Editing an antibody Fv against an odorant binding protein

The target was an odorant binding protein from Ditrysia: MTEEELKAEFTKHVMKCLKTNPVEMAELTNLQKLIVPQRNDVKCLLACAYKSEGLMTQDGLYNLEHAYKVAELTKNGDEKRLENGKKMSDLCSEVNKQKVSDGEKGCERAGLMFKCGVENAPKFGFKL

The starting antibody Fv was: VH: QITLKESGPTLVKPTQTLTLTCTFSGFSLDTLFTEESWIRQPPGKALEWLASIVGGKFKVYNPSLKSRLTVTKDTSKNQVVLTMTNMDPVDTATYYCARIDYIDGYYWGQGTLVTVSS VL: DIQMTQSPSSLSTSVGDRVTITCRASQDISKYLAWYQQKPGKAPKLLIYDADNLDSGVASRFSGSGSGTDFTFTISSLQPEDVATYFCQQTYRARRTFGQGTKLEIK

Backbone model:
Amino acid sequence: MTEEELKAEFTKHVMKCLKTNPVEMAELTNLQKLIVPQRNDVKCLLACAYKSEGLMTQDGLYNLEHAYKVAELTKNGDEKRLENGKKMSDLCSEVNKQKVSDGEKGCERAGLMFKCGVENAPKFGFKL
Amino acid sequence: QITLKESGPTLVKPTQTLTLTCTFSGFSLDTLFTEESWIRQPPGKALEWLASIVGGKFKVYNPSLKSRLTVTKDTSKNQVVLTMTNMDPVDTATYYCARIDYIDGYYWGQGTLVTVSS
Amino acid sequence: DIQMTQSPSSLSTSVGDRVTITCRASQDISKYLAWYQQKPGKAPKLLIYDADNLDSGVASRFSGSGSGTDFTFTISSLQPEDVATYFCQQTYRARRTFGQGTKLEIK
């Protein structure tokens, strides 16, 4: 699975979640520009998308096992790329230790997950 | 009213490159969370998905045809273009464009028959 | 790729009969399956999305069910205008795949 296909997969999950998590068009534009969302409705859209894709559990937690599967699927024969994907996953799994006020909804934690991905993917050689 | 219309040649010779254009009316292609697709159907046979553009920029291709396919989007013209190289008589089919907007719904063009023969 | 296997390939039955068509995915696709109706010379028409949701304006005699790998499409009482070919499509992956179709005819 290429990085472009992975981005298409996630985008599809966001699109499916818009029916139940409507947001203003300007916020969708900001997400495509990788601007970390501040609004709770955008964070809940991300939580729906992460739960649908599997990177967030139904309990609202970062799913490290799933993240490792994605790293395997996207390594494309490059074991260093796999190692970096797992390292990034380990780093971003630390969002599970942060206290959130919305429990299983996962909206706050989804915002933390998105922030972690945006800030760290380039450092591990991944293009967002 | 949203409409999609396929345009391009109806007859192509083997080995030639097919270029098909899908023109969208009644909305702009710069809507960020939509999917535009090309699907074909040989006469009397099943539908076969060819390619999509997801979220206005991420391209996905049918893996059995990937080396022959290119899909592009031109928002200034409200168009999505499919290029398919090295055409063969087995590629004779009706070619459809489609758009999925998870808010507004699912839309298909009427299709265009492309015949590949000498 | 995710293979979609439809059954039966053709079906001939009477007006008013209950029609059942099945679709099996080669892997778990959750509920992400669509059903289409296609009449000769026409583009496919979406009837059902996400296994069991009727598209806007679709008659209530059409229904769908299932999740995982096994899915069912039902017409509760066949009408003359329902003569068509019916296709399932997995919508789980961006790499879409279709079932081979079921041709439905009236005796």

All structures and binding outcomes described here came from a model, and none was measured.

The first design carried H:V54T, and its predicted affinity was about the same as that of the start, which remained the reference, the best design so far. (H: and L: mark the antibody's heavy and light chains, unprefixed residues are the target's, and each chain is numbered sequentially.) In CDR-H2, H:Val54 rested against target Ala8 and Thr11, and threonine did likewise. The two side chains share a branched shape, which may have mattered more here than the exchange of a methyl for a hydroxyl.

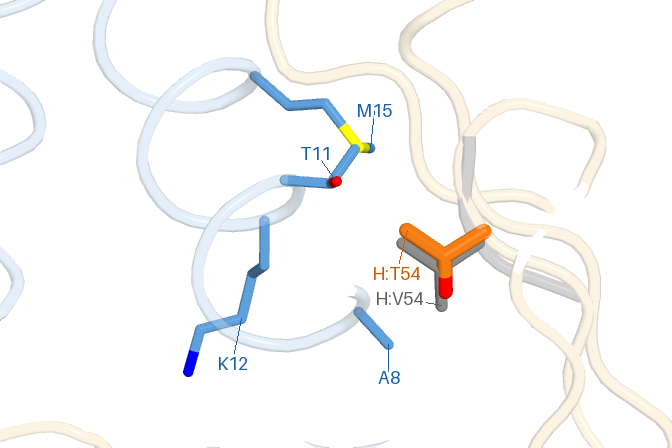
H:V54T with target Ala8, Thr11, Lys12 and Met15, showing the old side chain in gray, the new one in orange and target residues in blue. In every panel, a dashed line is a polar contact in that particular model; the description keeps to bonds found in a majority of the models.

With H:F58Q, predicted affinity fell. H:Phe58, also in CDR-H2, lay across target Glu4, Lys7 and Ala8 on one face of a helix. Glutamine reached the same residues, but neighboring H:Lys59 lost its backbone hydrogen bond to Glu4. Glutamate and lysine have nonpolar stems beneath their charged tips, and a flat ring probably covered these better than a flexible amide could.

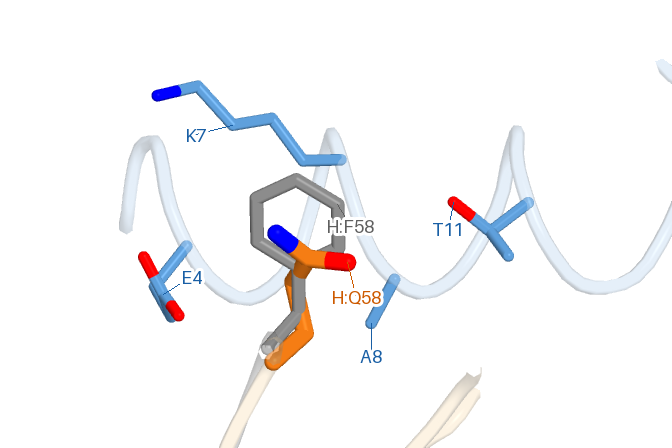
H:F58Q with target Glu4, Lys7, Ala8 and Thr11.

The design H:T34S/L:A94R was expected to be a much weaker binder. In the reference, H:Thr34 of CDR-H1 only grazed target Met15, while L:Ala94 of CDR-L3 made a backbone hydrogen bond to Glu9. The variant could not be placed reliably on the target, leaving no new contacts to interpret. Arginine might seem a natural partner for Glu9, yet it may have been too long for the space. With both edits made together, neither could be blamed alone.

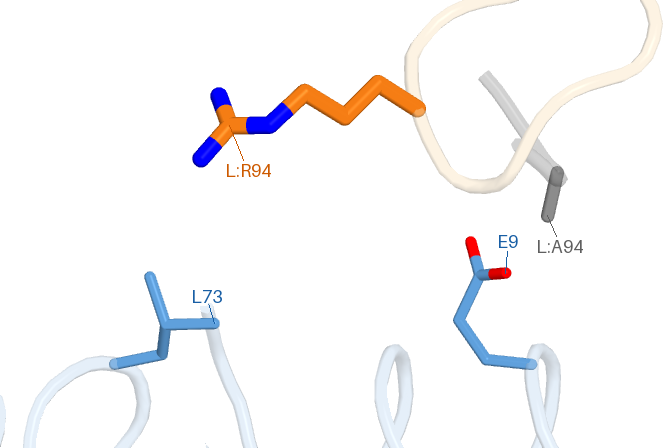
L:A94R laid onto the reference's pose, with target Glu9 and Leu73.

H:F58L lowered predicted affinity. Leucine kept the ring's contacts with target Glu4, Lys7 and Ala8, but the backbone hydrogen bond between H:Lys59 and Glu4 disappeared again. Since a polar and a nonpolar replacement both fell short, hydrophobicity alone seemed insufficient. The breadth and rigidity of phenylalanine may have helped seat this loop against the helix.

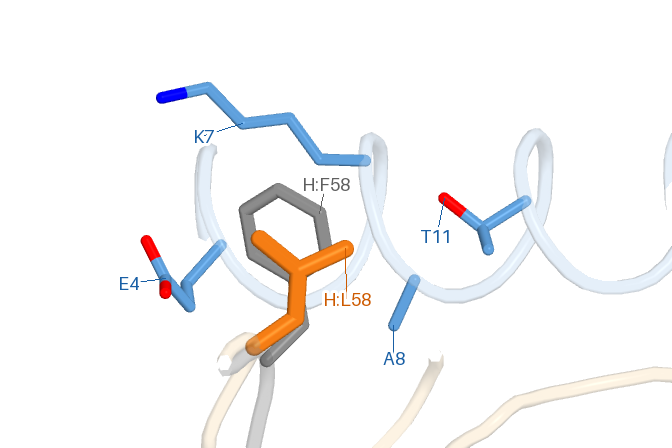
H:F58L beside target Glu4, Lys7, Ala8 and Thr11.

Next came H:G55F, for which predicted affinity fell. H:Gly55 in CDR-H2 had a backbone hydrogen bond to target Gln32. Phenylalanine gave that up and instead pressed against Thr11, Met15 and Gln32, while L:Tyr92 gained contact with His13. Touching more of the target did not help, perhaps because accommodating the ring strained the loop or shifted the antibody.

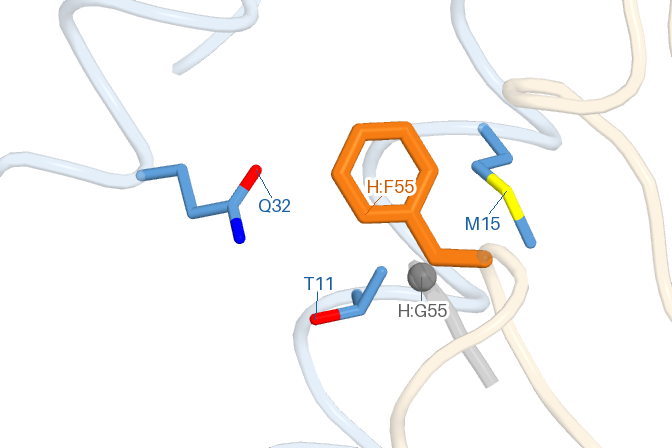
H:G55F with target Thr11, Met15 and Gln32.

When two CDR-H2 edits were combined in H:G55R/H:F58N, predicted affinity fell sharply. No dependable structure of the complex emerged. The design replaced both the glycine bonded to target Gln32 and the ring covering Glu4, Lys7 and Ala8. Earlier designs had disfavored bulk at H:55 and loss of the ring at H:58, so both edits plausibly contributed, in unknown shares.

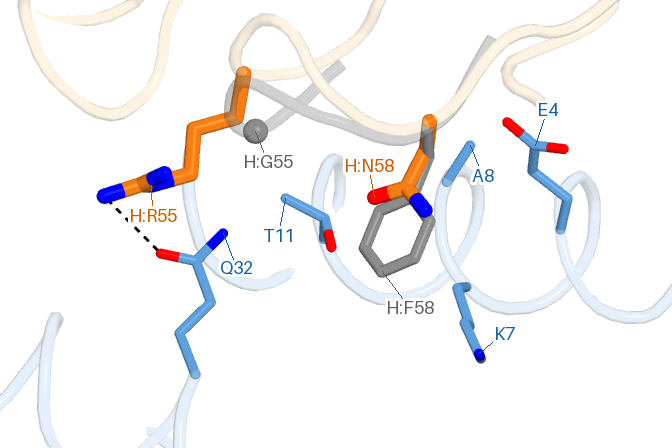
H:G55R/H:F58N with target Glu4, Lys7, Ala8, Thr11 and Gln32.

H:G55A left predicted affinity essentially unchanged. Alanine only brushed target Thr11 and Gln32, and glycine's backbone hydrogen bond was gone. That bond therefore seemed dispensable, making size the likelier explanation for the phenylalanine result. A small substitution can help separate the cost of a lost bond from the cost of crowding.

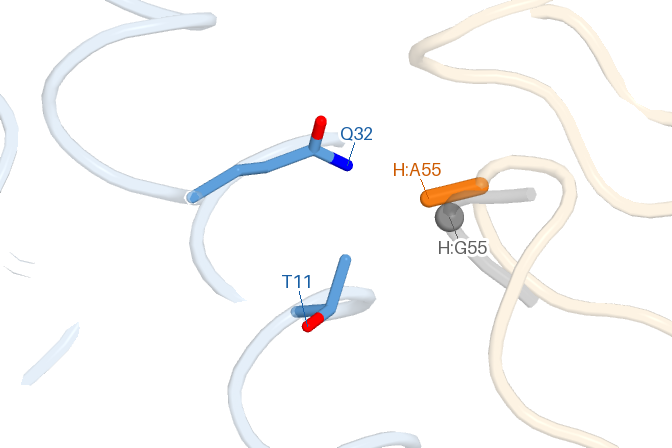
H:G55A beside target Thr11 and Gln32.

In CDR-H3, H:Y102H made little difference to predicted affinity. Tyrosine lay against target Met15 and Lys16, whereas the smaller histidine met Leu18, and H:Phe33 picked up a contact with Gln32. One set of contacts apparently compensated for the other. The starting design was still the reference.

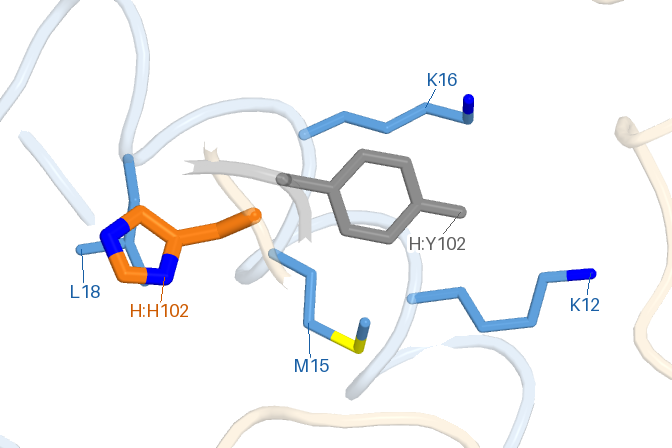
H:Y102H with target Lys12, Met15, Lys16 and Leu18.

With H:F33T in CDR-H1, predicted affinity rose. Phenylalanine had contacted a hydrophobic patch formed by target Val14, Met15, Leu18 and Leu28. Threonine kept Leu18, let go of the others and reached Met25. A large aromatic would seem well suited to such a patch, so the contacts alone did not explain the gain. Possibly the compact side chain let the loop settle more comfortably. This design became the reference, and H:F33T was carried forward.

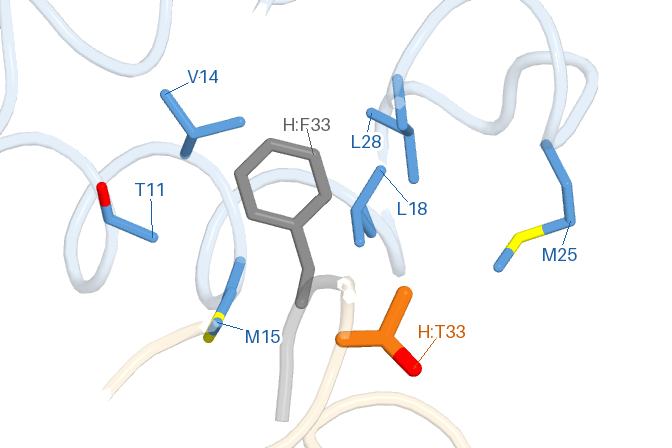
H:F33T with target Thr11, Val14, Met15, Leu18, Met25 and Leu28.

The adjacent edit H:L32I held predicted affinity level with the new reference. There, H:Leu32 touched target Met25, Leu28 and Thr29. Isoleucine retained Leu28 and Thr29 and exchanged Met25 for Gln32. This surface seemed to accept either branching pattern in a nonpolar side chain of this size, and leucine stayed.

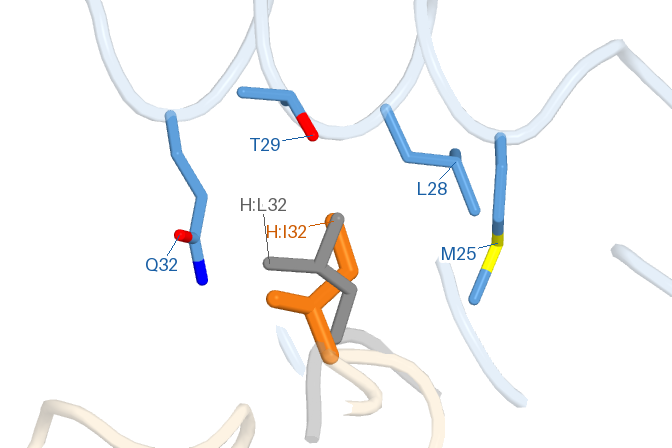
H:L32I with target Met25, Leu28, Thr29 and Gln32.

L:A94E was expected to bind about as well as the reference. Glutamate preserved alanine's backbone hydrogen bond to target Glu9 and added packing against Ala8 and Glu9, but brought its negative charge close to that of Glu9. Elsewhere, L:Tyr32 lost its packing against Lys16, as did L:Arg93 against Glu9. The gains and costs may have canceled, and the edit was not kept.

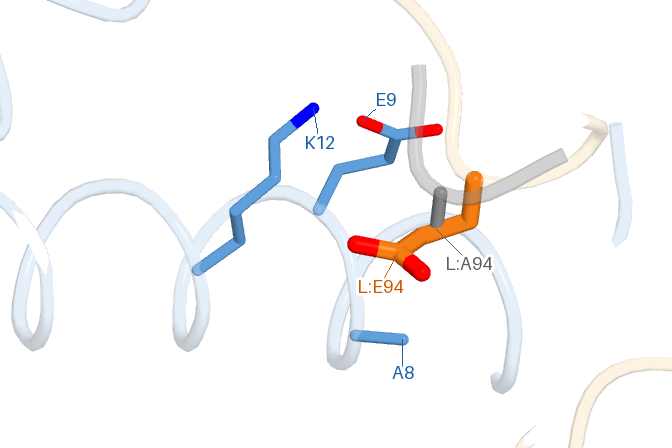
L:A94E with target Ala8, Glu9 and Lys12.

H:T34W gave a design expected to be a weaker binder. Despite its size, tryptophan merely skimmed target Met15, just as threonine had. In the same loop, H:Asp30 lost contact with Met25 and H:Leu32 gained contact with Gln32. The added bulk probably disturbed CDR-H1 without finding any target surface of its own to cover.

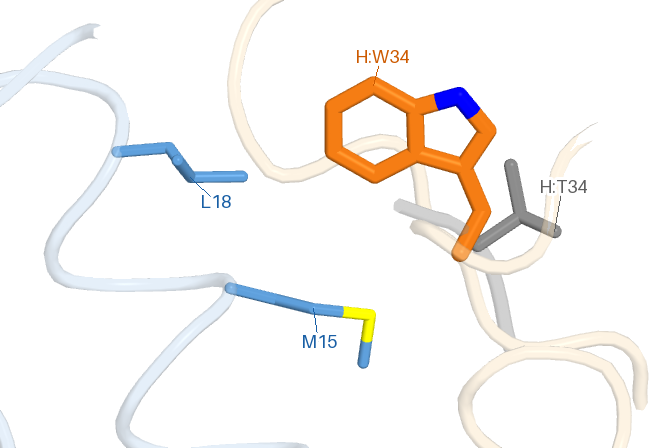
H:T34W beside target Met15 and Leu18.

After H:K59N, predicted affinity stayed where it was. Lysine and asparagine both made the backbone hydrogen bond to target Glu4, although H:Asp30 lost its contact with Met25 in the variant. A bond made through the main chain can survive a change of side chain, which likely explained the tolerance. The reference kept its lysine.

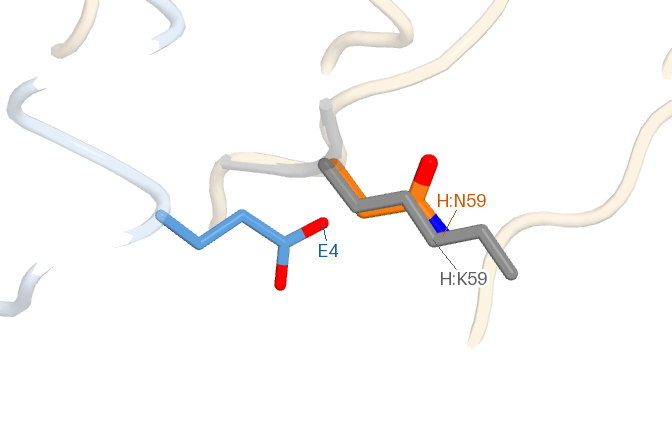
H:K59N beside target Glu4.

The pair H:I103L/L:A94V raised predicted affinity. In CDR-H3, leucine leaned on target Leu18 as isoleucine had. In CDR-L3, valine kept the backbone hydrogen bond to Glu9 and added packing against Ala8, Glu9 and Lys12. It appeared to fill space that alanine had left open, without the charge that glutamate brought. That made valine a plausible source of the gain, but neither edit was tested alone. Both joined H:F33T in the reference.

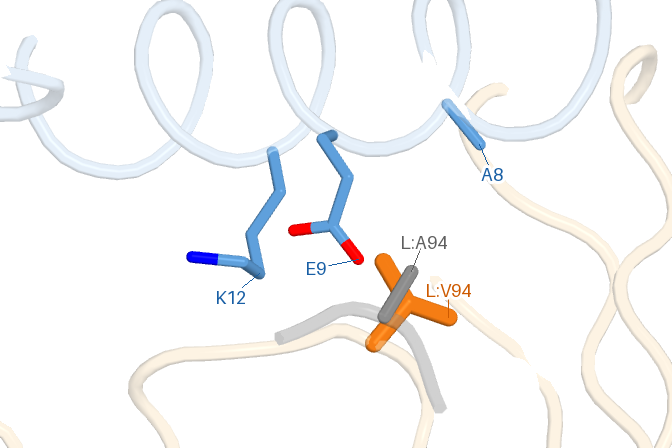
L:A94V with target Ala8, Glu9 and Lys12.

L:R95S had no clear effect on predicted affinity. This CDR-L3 arginine had formed a salt bridge with target Glu5 in the starting design, but in the current reference it made only glancing contact with Glu9, as did serine. There was apparently little left to lose, a reminder that a residue's role can shift as other edits accumulate. Arginine was retained.

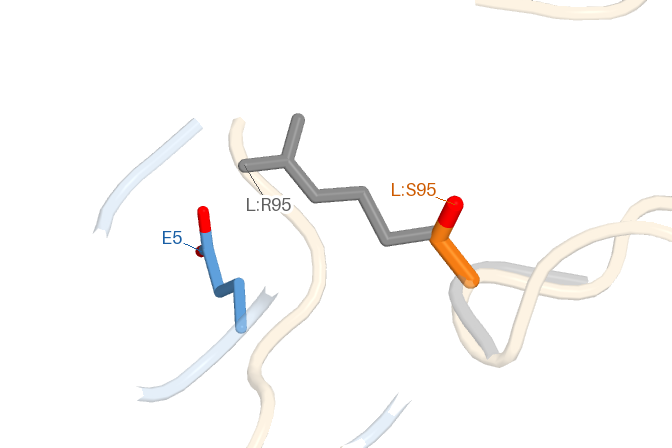
L:R95S beside target Glu5.

With H:E36D in CDR-H1, the design was expected to be a stronger binder. Neither glutamate nor aspartate was in consistent contact with the target. The only new feature was that L:Arg96 lay near target Lys12, a pairing of positive charges that would normally be unfavorable, so the contacts did not explain the result. The shorter acid may have acted indirectly, through the packing of the antibody's own loops. The edit was added to the reference.

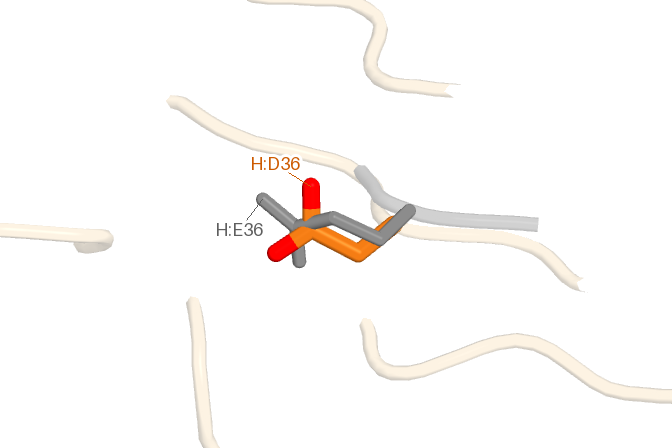
H:E36D, with no target residue near enough to be drawn.

For H:V60K in CDR-H2, predicted affinity fell. Valine sat against target Glu5, and lysine kept that contact while forming a salt bridge with Glu9. Further salt bridges appeared between H:Glu35 and Lys12 and between H:Lys66 and Glu5, but L:Tyr92 lost its backbone hydrogen bond to Lys12. Charged groups must shed water to pair up, and the new bridges may not have repaid that cost along with the lost bond. Valine stayed.

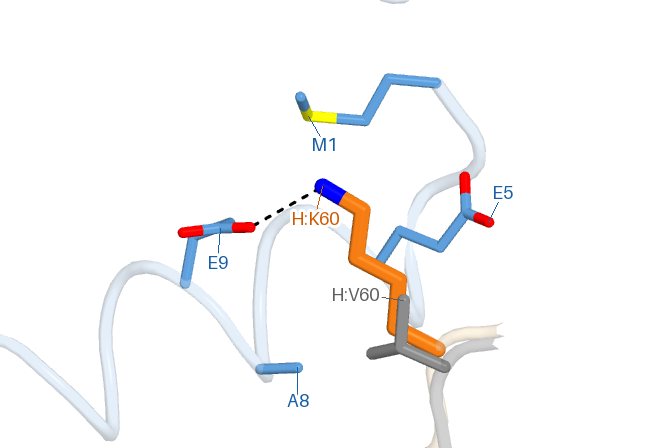
H:V60K with target Met1, Glu5, Ala8 and Glu9.

The best design overall carried H:F33T/H:E36D/H:I103L/L:A94V. It was expected to be a much stronger binder than the start, and its interface was modelled with confidence.

Its sequence was: VH: QITLKESGPTLVKPTQTLTLTCTFSGFSLDTLTTEDSWIRQPPGKALEWLASIVGGKFKVYNPSLKSRLTVTKDTSKNQVVLTMTNMDPVDTATYYCARIDYLDGYYWGQGTLVTVSS VL: DIQMTQSPSSLSTSVGDRVTITCRASQDISKYLAWYQQKPGKAPKLLIYDADNLDSGVASRFSGSGSGTDFTFTISSLQPEDVATYFCQQTYRVRRTFGQGTKLEIK

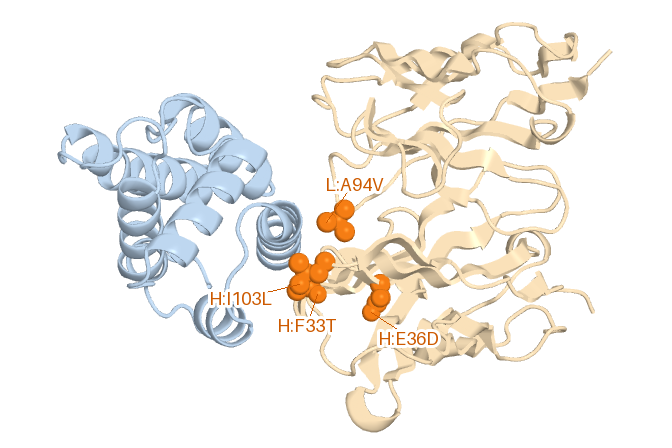
The whole final complex, with the target in pale blue, the antibody in pale orange and the side chains that differ from the start as orange spheres.

Taken together, the predictions favored side chains sized to fit the target's helical surface. CDR-H2 covered the stretch from Glu4 to Thr11, with an aromatic ring preferred at H:58, a small branched residue at H:54, valine at H:60 and a backbone hydrogen bond from H:59. Around target Leu18, Met25 and Leu28, the favored arrangement had leucine or isoleucine at H:32, compact threonine at H:33 and an aliphatic residue at H:103. H:Tyr102 covered Met15 and Lys16, though histidine served about as well, and away from the contact surface aspartate was preferred to glutamate at H:36.

On the light chain, valine at L:94, favored together with leucine at H:103, fitted against target Ala8, Glu9 and Lys12. L:Thr91 and L:Tyr92 held Lys12 through backbone hydrogen bonds, and Lys16 met the ring of L:Tyr32 and the charge of L:Asp50, although these positions were never varied. The predictions argued against replacing the ring at H:58, placing bulky residues at H:34 or H:55, and counting on positive charge to exploit the target's glutamates: predicted affinity fell with lysine at H:60 despite new salt bridges, and fell sharply in the paired design with arginine at L:94.